Side chains at the interface between a nanobody and a ribonuclease 3 domain

The target is the double-stranded RNA-binding (DRBM) domain of Clostridium kluyveri ribonuclease 3: DYKTNLQEIVQQDGDIHIEYMLIKYEGPPHRRKFYTKVCVANNVMGSGVGYTKKESEQNAAQDALKKLKS

The starting binder is a nanobody (VHH): QVQLQESGGGLVQPGGSLRLSCAASGYTGGIIGDNWVRQAPGEGREWVSGINGDDGTTYYADSVKGRFTIARDNVKNTLYLLMDSLKSDDTAVYYCARITVNRVILRVAVYWGQGTQVTVSS

Computed backbone of the complex, before any changes:
Amino acid sequence: DYKTNLQEIVQQDGDIHIEYMLIKYEGPPHRRKFYTKVCVANNVMGSGVGYTKKESEQNAAQDALKKLKS
Amino acid sequence: QVQLQESGGGLVQPGGSLRLSCAASGYTGGIIGDNWVRQAPGEGREWVSGINGDDGTTYYADSVKGRFTIARDNVKNTLYLLMDSLKSDDTAVYYCARITVNRVILRVAVYWGQGTQVTVSS
């Protein structure tokens, strides 16, 4: 679970704030895309798109994890 | 390990301009991002602007968009906030913050400066 992995890494030494922000959604209800950004300590670290809010958040966390590991 | 020192605050009239600086020292490792955050008297902290460490993408709070510009000079290891068209609502202590990662041990850290006062008064 990408969201859990990101939390484990970011919060190893303390309670660093993580926030998932839905920026927008578009498309018809059965094909709606959700655009989400993840912020860590008030800095955008990743973004993701999905057909559910949860999927978009997982993809944002995955993107953030790639940046942490690169 | 990282130390951040803000400077450049002061008293300015509405419509005026200031440039804040945040000098960084110490080992930084991988920089995830640099941010400016402000706190007005009796208020919580409000995020103002950030710059991504990897690709330099900049972000702004709606309240400052179009008026403030964040920049980073990697040679001087200094973060800037150029503030134009200042309003009384911009009165606050401004803090810089740096998010770092040690990729060997995959450890994230956040460092904060001491803050610099900006006062916009007519």
């Amino acid at each position: 679970d990408y969201k859990t992995n990101l939390q484990e890494i970011v919060q190893q030494d303390g309670d660093i704030h993580i926030e998932y922000m839905l920026i927008k959604y578009e498309g018809p209800p059965h094909r709606r895309k959700f655009y989400t950004k993840v912020c860590v300590a008030n800095n955008v670290m990743g973004s993701g798109v999905g057909y559910t809010k949860k999927e978009s958040e997982q993809n944002a966390a995955q993107d953030a994890l790639k940046k942490l590991k690169s | 390990q990282v130390q951040l020192q803000e400077s450049g605050g002061g008293l300015v009239q509405p419509g005026g301009s200031l440039r804040l600086s945040c000098a960084a020292s110490g080992y930084t490792g991988g920089i995830i991002g640099d941010n400016w955050v402000r706190q007005a008297p009796g208020e919580g902290r409000e995020w103002v602007s950030g710059i991504n460490g990897d690709d330099g993408t900049t972000y702004y709070a709606d309240s400052v968009k179009g008026r403030f510009t964040i920049a980073r000079d990697n040679v001087k290891n200094t973060l800037y906030l150029l503030m134009d068209s200042l309003k009384s609502d911009d009165t606050a202590v401004y803090y810089c913050a740096r998010i770092t990662v040690n990729r060997v041990i995959l450890r994230v850290a956040v460092y904060w400066g001491q803050g610099t006062q900006v006062t916009v008064s007519s």

Residues are numbered sequentially along each chain, without an antibody numbering scheme. All structures and binding outcomes in this ranked series of variants are computer predictions, not measurements.

The site on the target includes helical residues (Ile9, Val10 and Lys67 to Lys69), a strand (Asn43 to Met45) and loop residues (Gln12, Asp13, Ile16, Ala41, Asn42 and Ser70). The binder's CDR3 loop covers the helices and nearby loops, while CDR1, CDR2 and framework Trp47 gather around the strand and the turn before it. Each design makes one swap in the parent sequence, meaning the best binder so far, and is compared with it. A swap is carried forward only if it improves the prediction.

We begin with L106N in CDR3. Binder Leu106 rests against target Ile9 and Lys69, and its backbone hydrogen-bonds to Gln12. Adding L106N should leave binding about the same. Asparagine gives up the packing but keeps the backbone bond, which suggests that the leucine's nonpolar contacts are dispensable, although small shifts elsewhere may compensate.

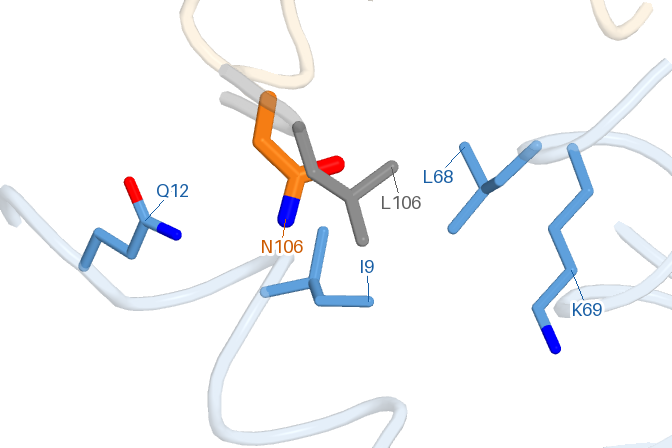
L106N beside target Ile9, Gln12 and Lys69, with the old side chain in gray, the new one in orange and target residues in blue. Only one of the repeated predictions is pictured each time, with dashes for its possible hydrogen bonds; a bond that most other predictions lack is treated as absent in the text.

D54Y changes CDR2, where Asp54 only grazes target Lys67 and Ser70. For this binder, the swap is predicted to be binding-neutral. The tyrosine ring reaches target Met45, while binder Val108 gains target Ile16 and binder Ile99 loses target Asn43. A new contact need not bring a net benefit.

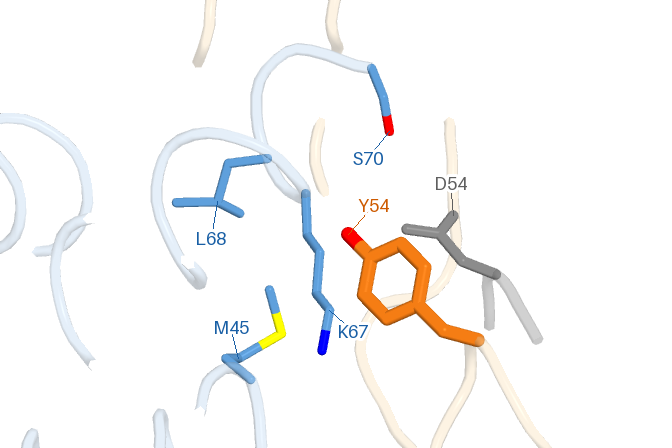
D54Y with target Met45, Lys67 and Ser70.

G50Q adds a side chain at CDR2 Gly50, which has no consistent contact with the target. Our model suggests that recognition is essentially unaffected. Glutamine hydrogen-bonds to the backbone of target Asn42 and Val44 and lies against Asn43. Polar groups must shed water to pair up, and that cost may cancel the gain.

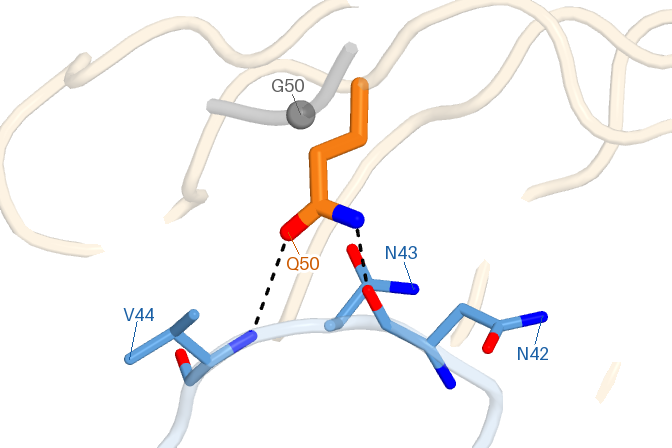
G50Q with target Asn42, Asn43 and Val44.

L106Y returns to the leucine that meets target Ile9, Gln12 and Lys69. When this swap is modeled, the complex is destabilized. Tyrosine keeps the backbone bond to Gln12 and loses the packing. Asparagine loses the same packing without penalty, so the likelier problem is fitting a bulky ring here.

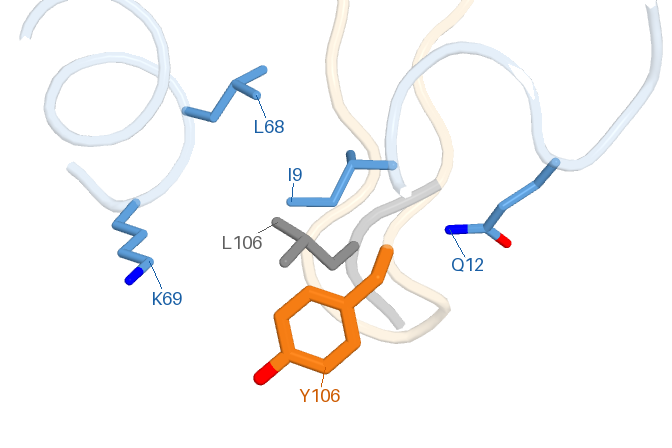
L106Y with target Ile9, Gln12 and Lys69.

R107P replaces CDR3 Arg107, which lies against target Asp13 and forms a salt bridge with it. Adding R107P should make binding much weaker. The model can no longer place the binder reliably. Proline removes the positive charge and restricts the loop's backbone, and either effect could be responsible.

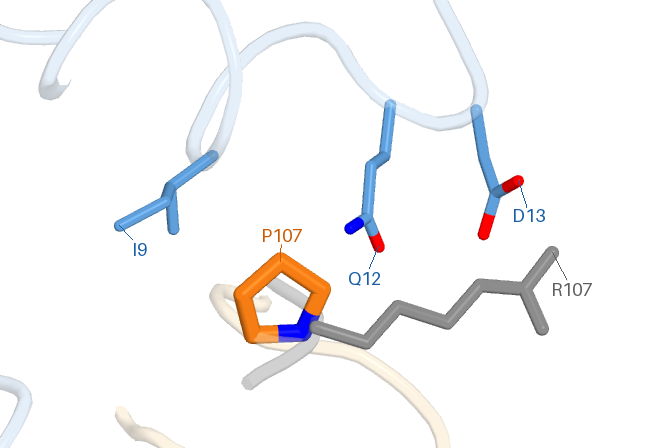
R107P with target Ile9, Gln12 and Asp13.

G33Y alters CDR1, where Gly33 just brushes target Asn43. For this binder, the swap is expected to hinder binding severely. No dependable arrangement of the two chains emerges. Glycine may be needed because space is tight, or because the loop takes a shape that other residues resist.

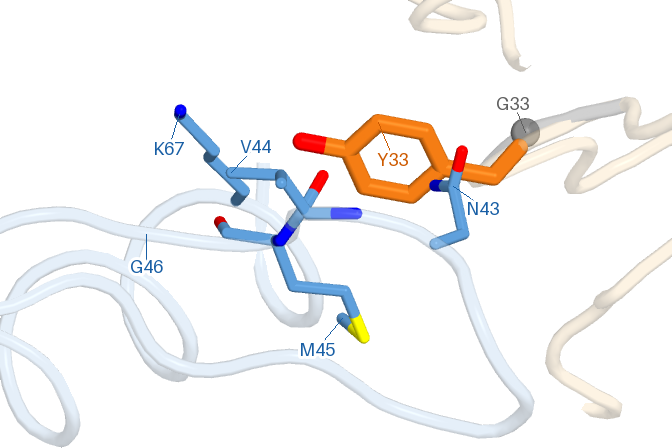
G33Y, with the variant laid onto the parent's pose, near target Asn43, Val44 and Met45.

N52M exchanges CDR2 Asn52, which is in marginal contact with target Val44 and Lys67. Our model suggests little effect on recognition. Methionine settles against target Met45 and Lys67, and binder Asp54 gains a salt bridge to that lysine. These contacts look favorable and do not explain why the prediction stays level.

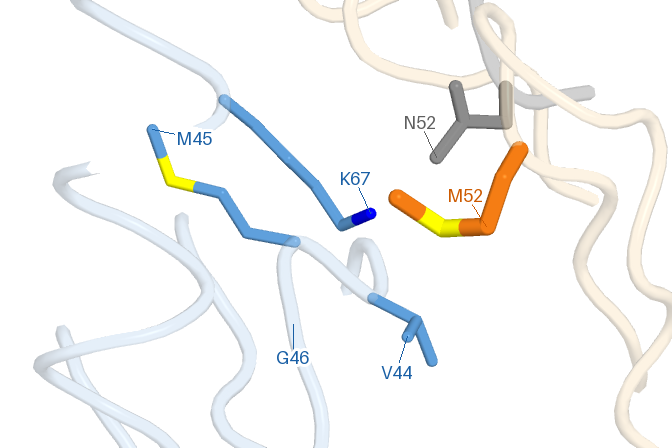
N52M with target Val44, Met45 and Lys67.

R103W acts on CDR3 Arg103, which hydrogen-bonds to the backbone of target Lys67 and Leu68 and leans on Ser70. When the swap is modeled, the complex is strongly destabilized, and the binder's position becomes uncertain. The end of a helix exposes carbonyl oxygens that suit a positive, flexible hydrogen-bond donor, and tryptophan probably cannot fill that role.

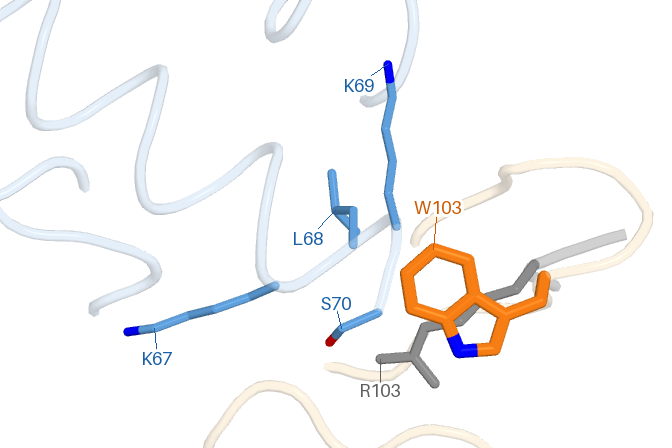
R103W with target Lys67, Leu68 and Ser70.

I51N puts a polar residue in place of CDR2 Ile51, which scarcely reaches target Asn43. Adding it should make no real difference to binding. Asparagine is just as peripheral, consistent with a side chain that has little part in the interface.

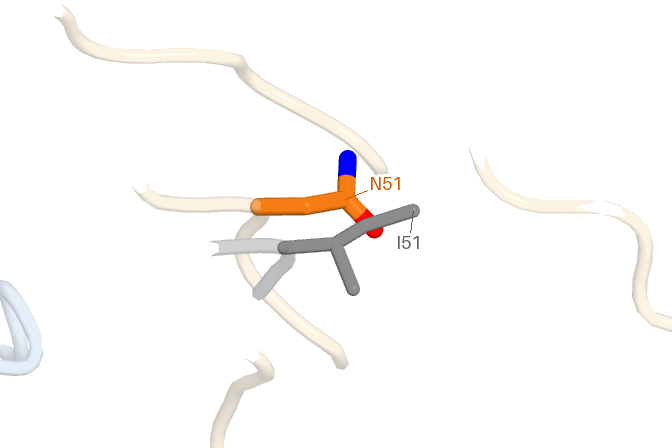
I51N, with no target residue close enough to be drawn.

Y59R replaces CDR2 Tyr59, which sits against target Val44. For this binder, the swap is predicted to help binding, and it enters the parent sequence. Arginine hydrogen-bonds to the backbone of target Asn42, so its reach and donor groups plausibly suit this turn. Other contacts shift too: target Leu68 trades binder Ile32 for Leu106, and binder Ile99 leaves target Asn43.

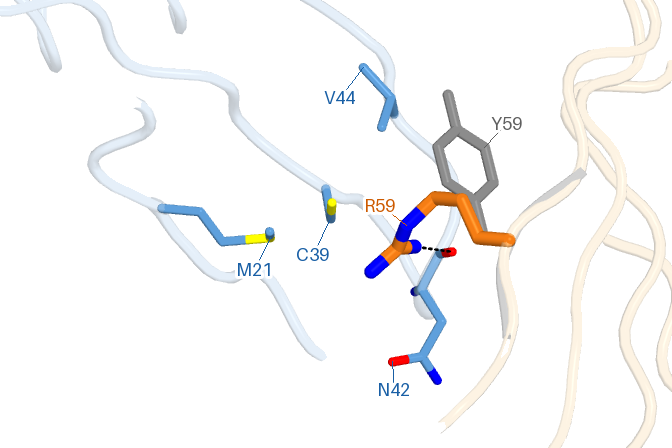
Y59R, with the old binder laid onto the new pose, near target Asn42 and Val44.

V108K changes CDR3 Val108, which in the new parent nestles among target Val10, Ile16 and Leu68. Our model suggests that the swap greatly hinders recognition, and it finds no trustworthy bound structure. The likely cause is that a long, charged side chain is forced into a hydrophobic patch.

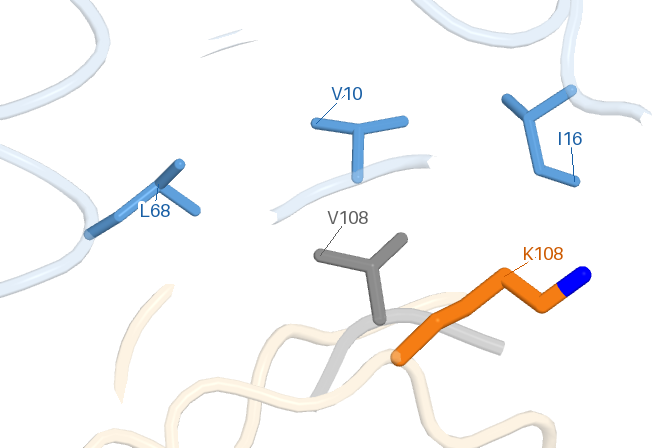
V108K with target Val10, Ile16 and Leu68.

D54F revisits binder Asp54, which now makes no persistent target contact. When the swap is modeled, the complex is stabilized, so D54F joins Y59R in the parent sequence. Phenylalanine lies against both target Met45 and Lys67, whereas tyrosine engaged only Met45. A fully nonpolar ring may better suit the methionine and the lysine's hydrocarbon stem. The two rings are tested in different parents, however, so we cannot assign the difference to the hydroxyl alone.

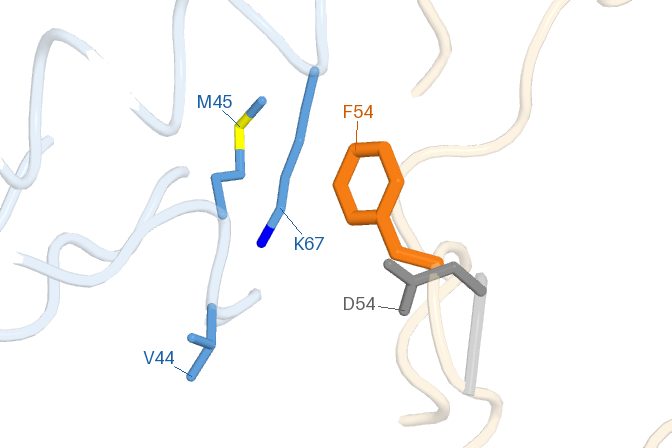
D54F with target Val44, Met45 and Lys67.

G33R puts a flexible, charged side chain on binder Gly33, still in faint contact with target Asn43. Adding G33R should make binding far weaker. As with tyrosine, the model cannot settle on a placement. That two such different residues behave alike points to size or backbone shape.

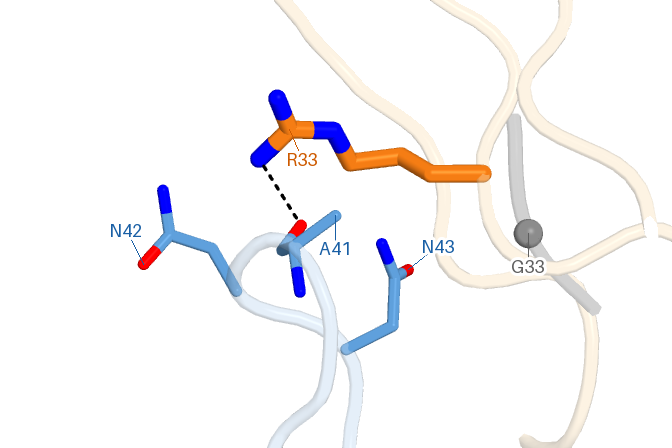
G33R with target Ala41, Asn42 and Asn43.

N35R lengthens CDR1 Asn35, which in this parent hydrogen-bonds to target Asn43. For this binder, the swap is predicted to hinder binding sharply. Arginine loses that bond and only skims target Ala41 and Asn42. Binder Trp47 also loses its packing against target Asn42, and binder Leu106 its bond to target Gln12, suggesting that the long side chain disturbs the wider fit.

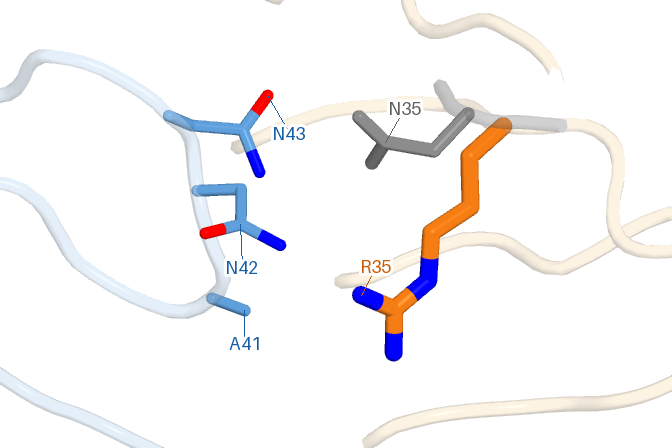
N35R with target Ala41, Asn42 and Asn43.

I99T changes CDR3 Ile99, which rests on target Ala41. Our model suggests that the swap greatly enhances recognition, and the parent sequence now carries it along with Y59R and D54F. Threonine exchanges the Ala41 contact for a hydrogen bond to target Asn43, and binder Ile32 also closes against Asn43. A smaller branched side chain with a hydroxyl seems a better partner for this amide.

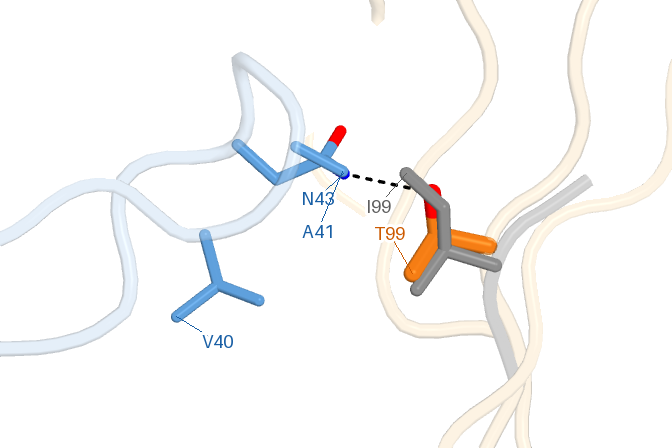
I99T with target Val40, Ala41 and Asn43.

R103F replaces binder Arg103, still bonded to the backbone of target Lys67 and Leu68 and touching Ser70. When the swap is modeled, the complex is heavily destabilized. Phenylalanine loses these contacts and makes only a glancing one with target Asp13. Together with the tryptophan result, this suggests that an aromatic ring cannot replace arginine's charge and hydrogen bonds at the helix end.

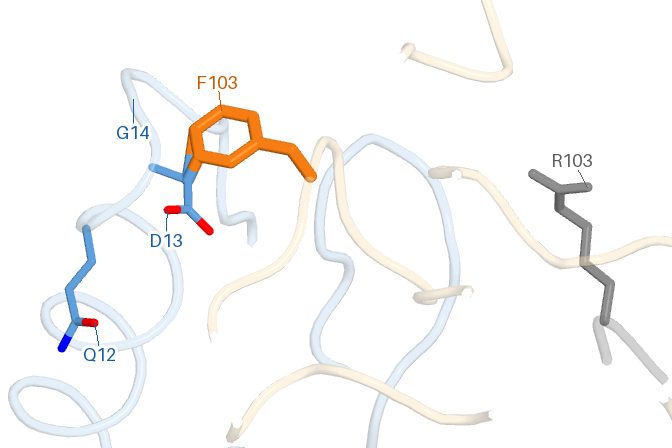
R103F, with the old binder laid onto the new pose, near target Gln12, Asp13 and Gly14.

G33K places lysine at binder Gly33, on the fringe of target Asn43. Adding it should weaken binding greatly. The bound geometry is again unresolved, which supports the inference that this position has no room for a large side chain or needs glycine's backbone freedom.

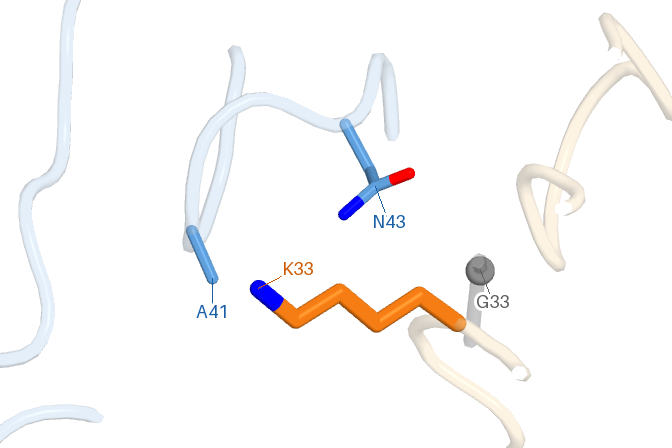
G33K with target Ala41 and Asn43.

N35Y substitutes a ring for binder Asn35, a hydrogen-bond partner of target Asn43. For this binder, the swap is expected to hinder binding markedly. Tyrosine presses against Asn43 without bonding to it. Like arginine, it adds bulk and loses the hydrogen bond, so a short polar side chain appears to matter here.

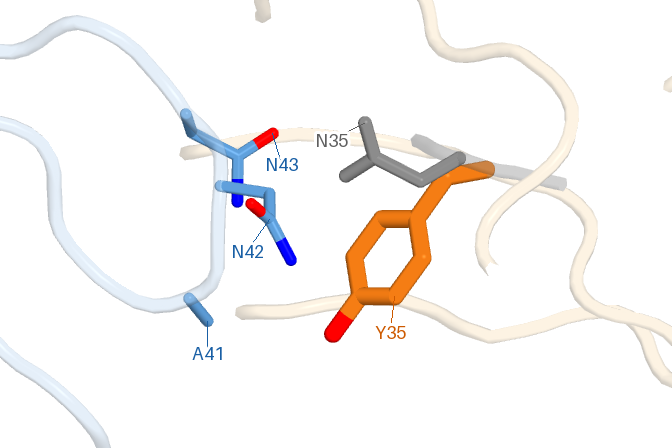
N35Y with target Ala41, Asn42 and Asn43.

The best design overall carries D54F, Y59R and I99T: QVQLQESGGGLVQPGGSLRLSCAASGYTGGIIGDNWVRQAPGEGREWVSGINGFDGTTRYADSVKGRFTIARDNVKNTLYLLMDSLKSDDTAVYYCARTTVNRVILRVAVYWGQGTQVTVSS

Its interface is modeled with confidence, and it is predicted to bind far better than the starting nanobody.

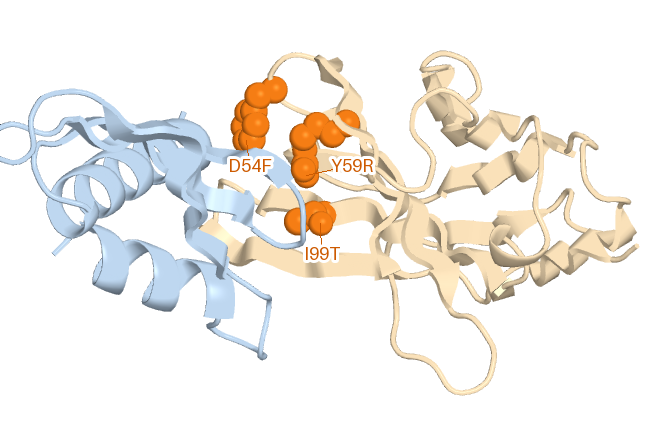
The whole final complex, with the target in pale blue, the binder in pale orange and the side chains from D54F, Y59R and I99T as orange spheres.

For this target, the predictions favor compact polar partners for target Asn43, supplied by binder Asn35 and Thr99. They favor arginine where the target offers backbone carbonyls or a negative charge: binder Arg59 at target Asn42, Arg103 at the helix end formed by Lys67 and Leu68, and Arg107 at Asp13. Nonpolar surfaces call for nonpolar side chains, with binder Val108 against target Val10 and Ile16, and binder Phe54 against target Met45 and Lys67.

Binder positions 50, 51 and 52 accept the swaps tried without predicted gain, and position 106 tolerates asparagine but fares worse with tyrosine. The predictions argue most strongly against large side chains at 33 and 35, aromatic rings at 103, proline at 107 and lysine at 108.